Student: The target is a bacterial STAS/SEC14 domain-containing protein: MVERIRFIKHAGRDILLLDFSNFNADDFFEAIDFAKDVIASQPEKSLLTLTDVTGARFDKYVTMELKEFASHNKPYVKAAAVVGVKGLKEVILNTIMLFSQRKFHAFDSIEDAKEWLTKN

The starting nanobody is: QVQLQESGGGLVQPGGSLRLSCIASGRIDDRYSMGWFRQVPGKERTFVSGIMHRLGSTYYVNSVKGRFTISRDRAKNTVYLQMNSLKPEDTAVYYCAAKRSGSRARYWGQGTQVTVSS

Where do they meet?

Tutor: Mainly along a target helix bearing acidic Asp26, Asp27, Glu30, Asp33 and Asp37, alongside hydrophobic Phe34 and Val38. Numbering is sequential along each chain, not an antibody scheme. All structures and binding effects here are computed, not measured.

Student: Binder Leu55, in CDR2, rests against target Phe23 and Asp27, and its backbone hydrogen-bonds to Glu30. What does L55R do?

Tutor: Predicted binding is much weaker, and no reliable pose emerges. Despite the acids nearby, the spot beside Phe23 probably suits a hydrocarbon side chain better.

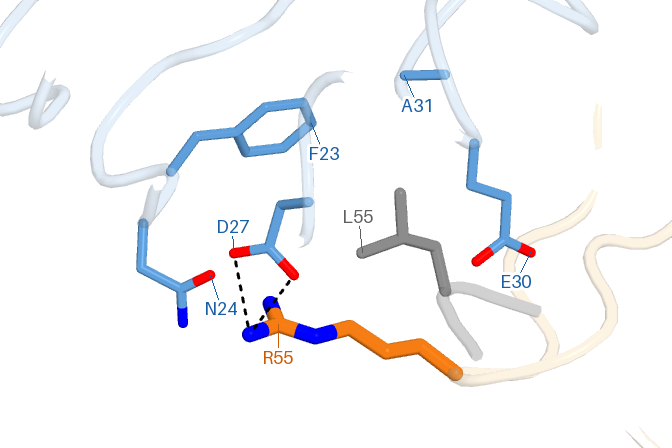
L55R near target Phe23, Asp27 and Glu30, with the old side chain gray, the new one orange and target residues blue. Each close-up shows one of several predicted models, with close polar atoms joined by dashes; some don't hold up in repeat predictions, and the text doesn't count them.

Student: And S101F, in CDR3? The serine only grazes target Glu30 and Asp33.

Tutor: Predicted binding is stronger. The ring lies against Glu30, plausibly covering surface that serine could not, and binder Tyr59 gains contact with target Phe7. This becomes the best design so far.

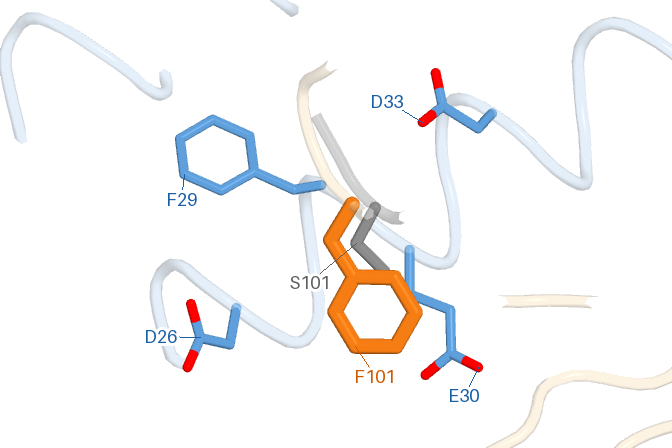
S101F with target Phe29, Glu30 and Asp33.

Student: CDR2's Met52 nestles among target Ile5, Glu30, Ala31 and Phe34. What about M52R?

Tutor: It is predicted to be strongly deleterious, leaving the placement uncertain. A charge is probably costly in that largely hydrophobic pocket.

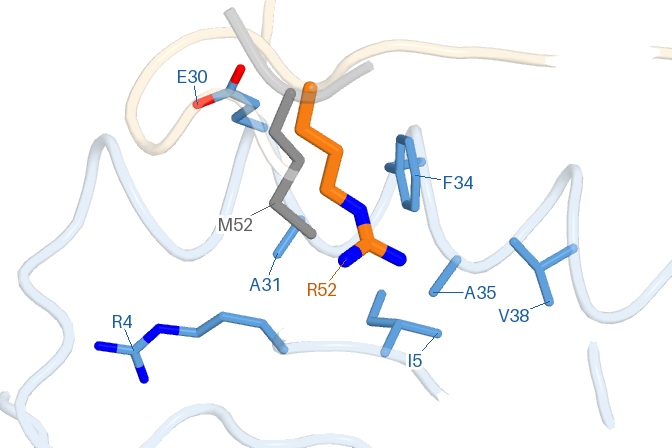
M52R laid onto the earlier pose, with target Ile5, Glu30, Ala31 and Phe34.

Student: In CDR3, Gly102 hardly reaches target Phe29, Asp33 and Glu65. How does G102R fare?

Tutor: The swap is predicted to be beneficial. Arginine lies along Phe29 and Tyr61, forms a salt bridge with Glu65 and hydrogen-bonds to Asp33 through its backbone. Its long stem and charged tip seem to suit these aromatic and acidic neighbours. The best design so far now carries S101F/G102R.

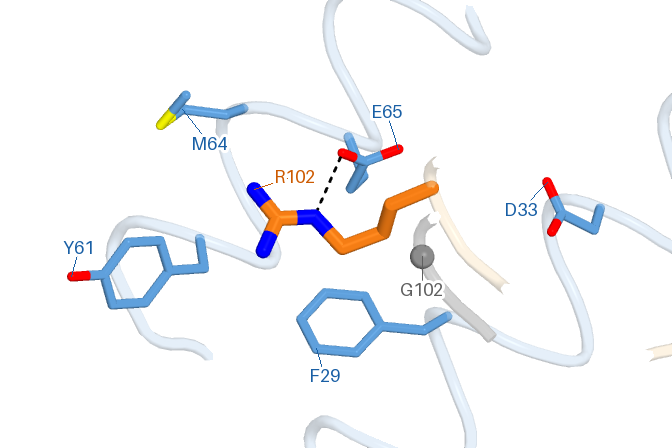
G102R with target Phe29, Asp33, Tyr61 and Glu65.

Student: What if R102N replaces that arginine, with its aromatic contacts and bridge to target Glu65?

Tutor: Predicted binding is weaker. Asparagine touches only Glu65, apparently lacking both the reach for the rings and the charge for the bridge.

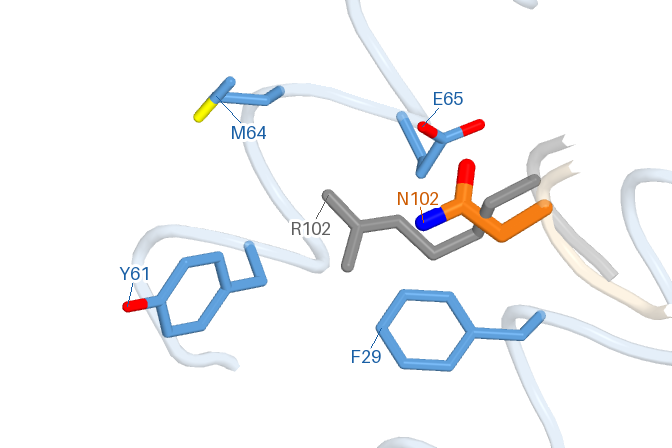
R102N with target Phe29, Tyr61 and Glu65.

Student: CDR2's His53 hydrogen-bonds to target Glu30 through its backbone. What happens with H53W?

Tutor: It is predicted to be neutral, so histidine stays. Tryptophan keeps that bond, which likely needs no particular side chain.

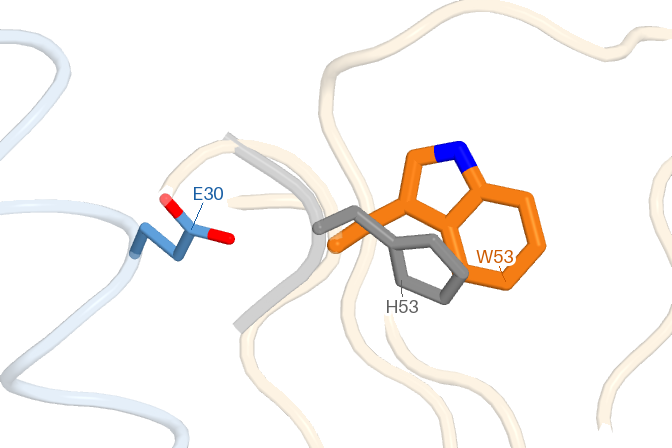
H53W beside target Glu30.

Student: Back to binder Met52, in its pocket by target Ile5 and Phe34: M52Q?

Tutor: Predicted binding is far weaker, and the pose shifts. Glutamine touches Glu30 and hydrogen-bonds to Asp27's backbone, but loses Ile5, Ala31 and Phe34. Even uncharged polarity seems a poor substitute here.

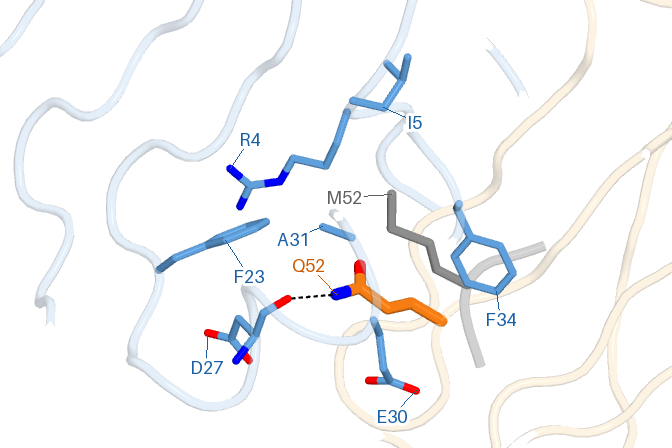
M52Q with target Ile5, Asp27, Glu30 and Phe34.

Student: CDR2's Arg54 forms a salt bridge with target Asp27, touches Asp26 and Glu30, and has a backbone bond to Glu30. What does R54Y do?

Tutor: This variant yields much weaker predicted binding and no dependable pose. Tyrosine presumably cannot replace a positive charge amid those acids.

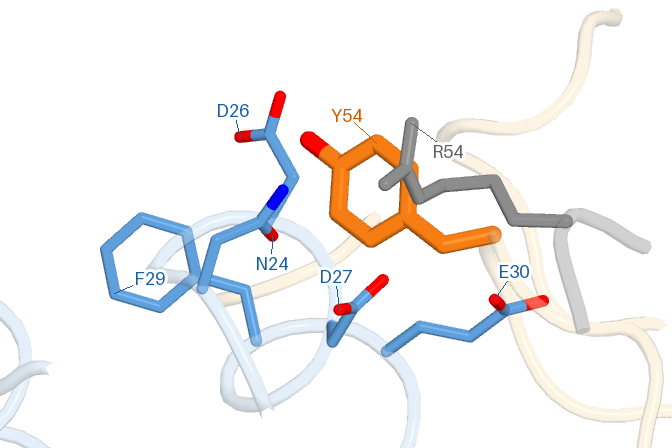
R54Y laid onto the earlier pose, with target Asp26, Asp27 and Glu30.

Student: And R54N, putting a small polar residue in place of that bridge to target Asp27?

Tutor: It is predicted to be highly deleterious. The backbone bond to Glu30 survives, but the bridge goes, and binder Thr58 loses its bonds to target Glu3. Polarity alone appears insufficient.

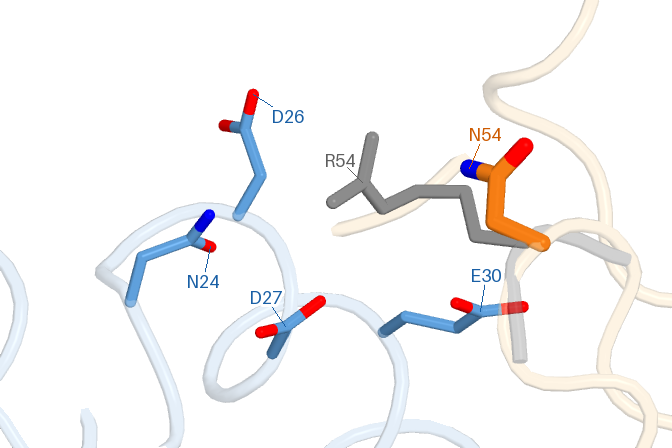
R54N with target Asp26, Asp27 and Glu30.

Student: In CDR1, Arg31 pairs with target Asp26. How about R31L?

Tutor: Predicted binding weakens. Leucine makes no lasting target contact. Binder Tyr32 picks up Glu30 and Asp33, but that seemingly does not repay the lost salt bridge.

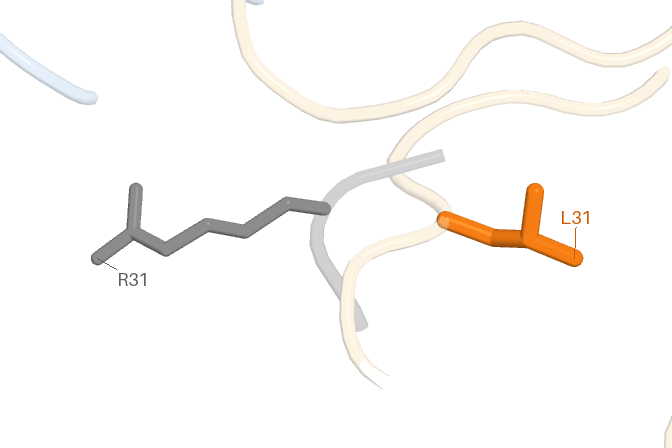
R31L, with the old binder laid onto the new pose and no target residue close enough to draw.

Student: CDR3's Arg106 has a salt bridge to target Asp37. What comes of R106Y?

Tutor: Much weaker predicted binding. Tyrosine touches Asp37 and hydrogen-bonds to it, which suggests a neutral donor cannot stand in for the charge.

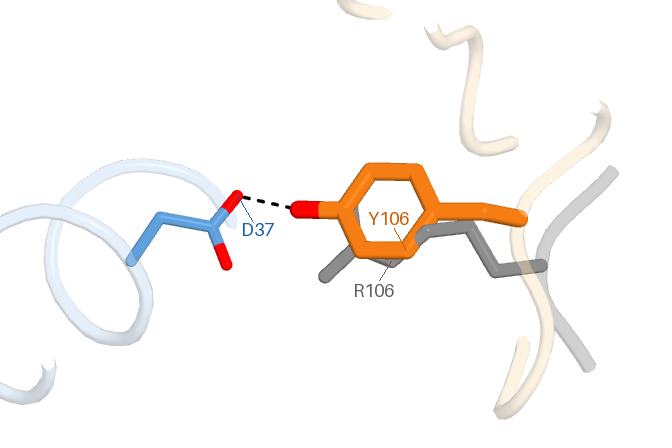
R106Y beside target Asp37.

Student: What about R54I, where the arginine meets target Asp26, Asp27 and Glu30?

Tutor: The swap is predicted to be strongly deleterious. Isoleucine keeps the Glu30 contacts but loses both aspartates. Aromatic, polar and aliphatic replacements all fall far short, pointing to arginine's charge and reach.

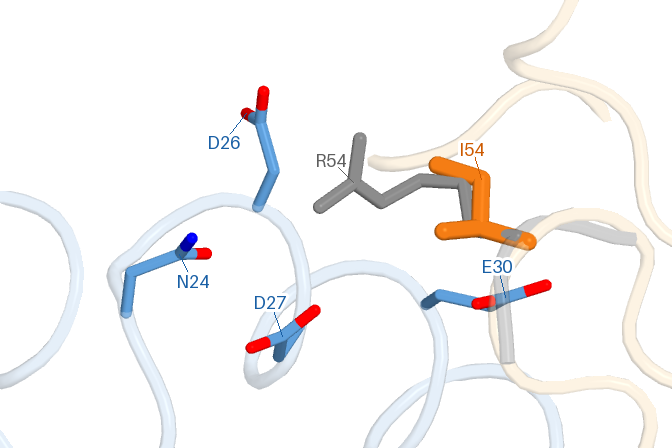
R54I with target Asp26, Asp27 and Glu30.

Student: Binder His53 offers only that backbone bond to target Glu30. What does H53E change?

Tutor: Predicted binding is about the same, and the swap is not kept. The bond persists even with an acidic side chain, so this position looks tolerant. Binder Thr58 loses its bonds to target Glu3 without evident cost.

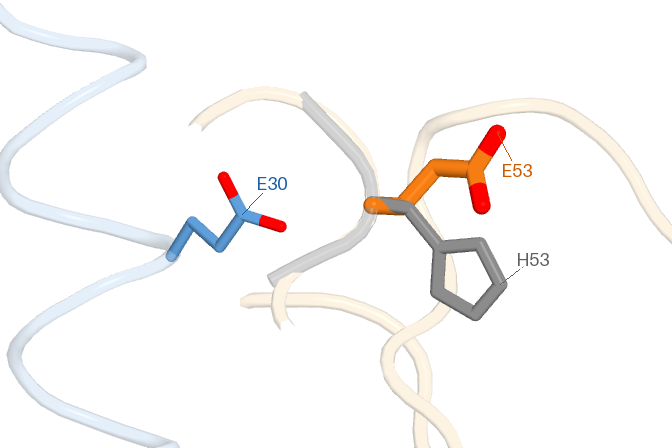
H53E beside target Glu30.

Student: Binder Arg102 spans target Phe29, Tyr61 and Glu65, with a backbone bond to Asp33. And R102Y?

Tutor: Here predicted binding is far weaker. Tyrosine retains only Phe29. As with asparagine, the Glu65 bridge and Tyr61 contact vanish, so bulk alone probably does not explain arginine's advantage.

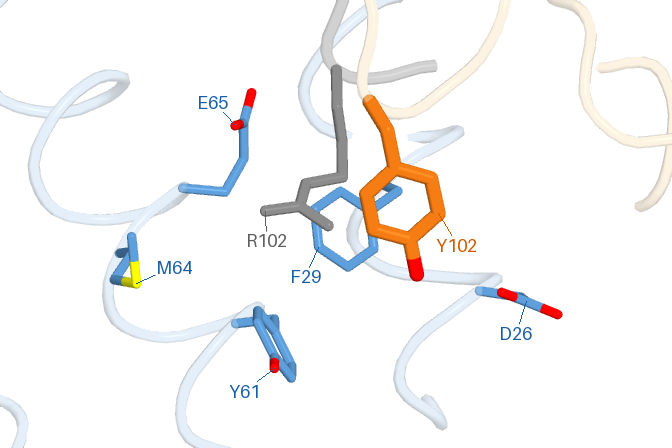
R102Y with target Phe29, Tyr61 and Glu65.

Student: CDR3's Lys99 pairs with target Asp33. How does K99E fare?

Tutor: It is predicted to be severely deleterious, with no trustworthy pose. Reversing the charge likely turns attraction into repulsion near Asp33 and Asp37.

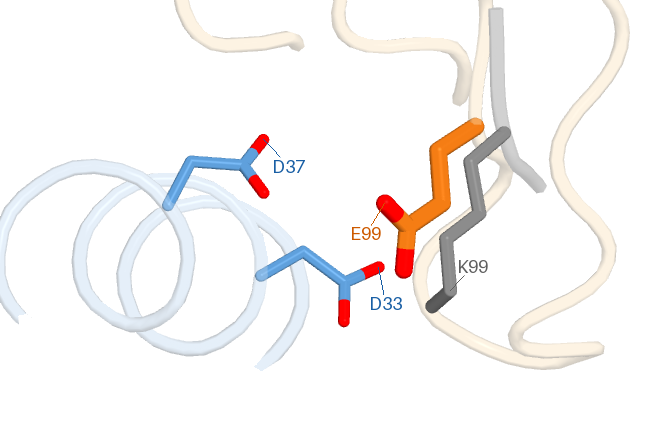
K99E laid onto the earlier pose, with target Asp33 and Asp37.

Student: Gly50, in CDR2, just brushes target Phe34. What does G50M do?

Tutor: Predicted binding is much weaker, although methionine reaches Phe34 and Asp37. Binder Arg102 loses target Tyr61, and binder Thr58 its backbone bond to Glu3. Crowding is possible, but the contacts do not settle the cause.

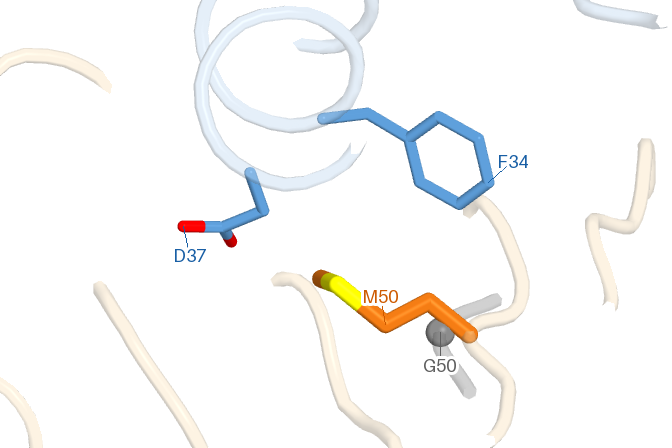
G50M with target Phe34 and Asp37.

Student: CDR2's Thr58 hydrogen-bonds to target Glu3 through both backbone and side chain. What about T58W?

Tutor: This one is predicted to be neutral, so threonine remains. Tryptophan leans on target Met1 instead, while binder Lys65 forms a salt bridge with Glu3. Gains and losses at this edge may cancel.

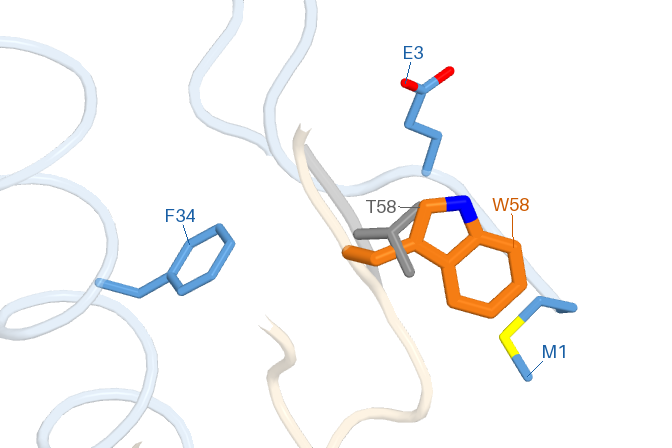
T58W with target Met1 and Glu3.

Student: Next door, binder Tyr59 lies against target Phe7, Phe34 and Val38 and hydrogen-bonds to Gln42. And Y59D?

Tutor: Predicted binding becomes far weaker, and the complex has no convincing arrangement. Aspartate probably leaves that hydrophobic patch uncovered while bringing negative charge to an acidic face.

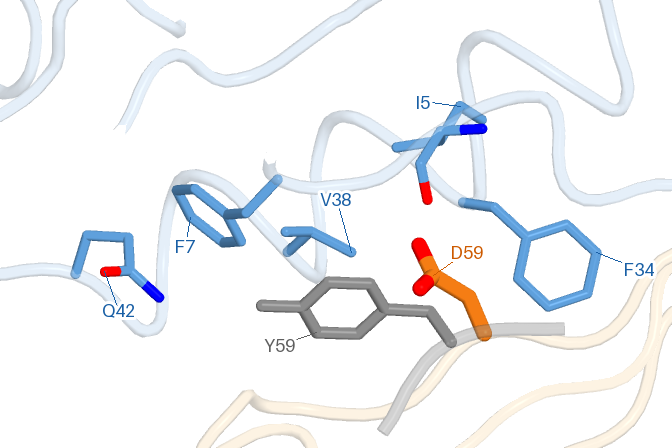
Y59D with target Phe7, Phe34, Val38 and Gln42.

Student: What if R106M replaces the binder arginine paired with target Asp37?

Tutor: It is predicted to be strongly deleterious. Methionine scarcely touches Asp37, and binder Arg31 also loses its bridge to target Asp26. Together with tyrosine, this suggests the position needs positive charge more than a long side chain.

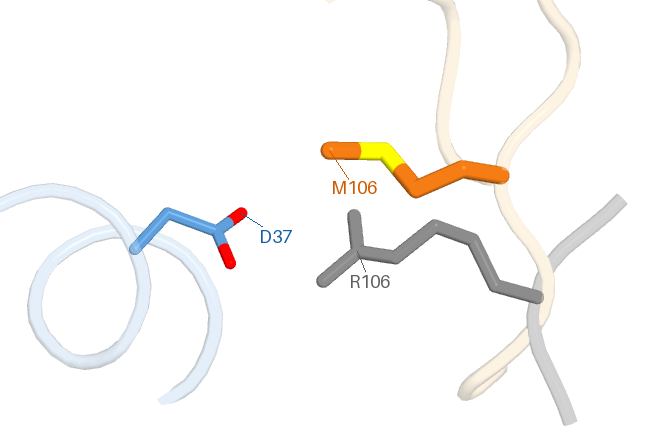
R106M beside target Asp37.

Student: Which design is best overall?

Tutor: The one carrying S101F/G102R. Its predicted binding is much stronger than the starting nanobody's, with moderate confidence in the modelled interface. Its sequence is: QVQLQESGGGLVQPGGSLRLSCIASGRIDDRYSMGWFRQVPGKERTFVSGIMHRLGSTYYVNSVKGRFTISRDRAKNTVYLQMNSLKPEDTAVYYCAAKRFRSRARYWGQGTQVTVSS

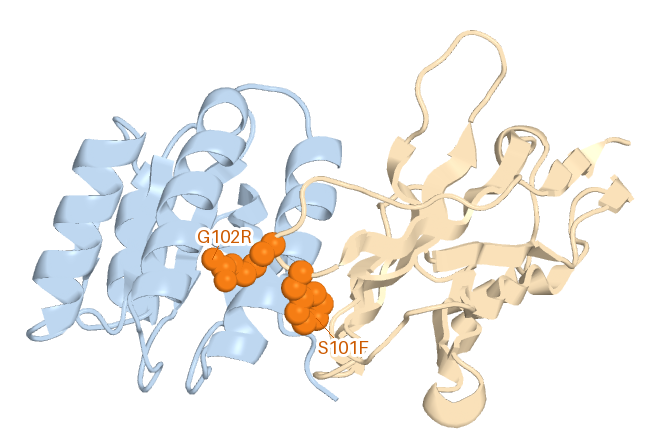
The final complex, with the target pale blue, the binder pale orange and the side chains that differ from the start as orange spheres.

Student: So what does this target want from a binder?

Tutor: The predictions favor long, positive side chains facing its acids: binder Arg31 at target Asp26, Arg54 at Asp27, Lys99 at Asp33, Arg106 at Asp37 and Arg102 at Glu65. They also favor hydrophobic cover: binder Met52 by target Ile5 and Phe34, Leu55 by Phe23, Tyr59 over Phe7, Phe34 and Val38, and Phe101 against Phe29 and Glu30.

Binder positions 53 and 58 tolerate the swaps tried. The predictions argue against removing or reversing those positive charges, putting polar or charged groups at binder positions 52, 55 or 59, and filling position 50 with a side chain as large as methionine.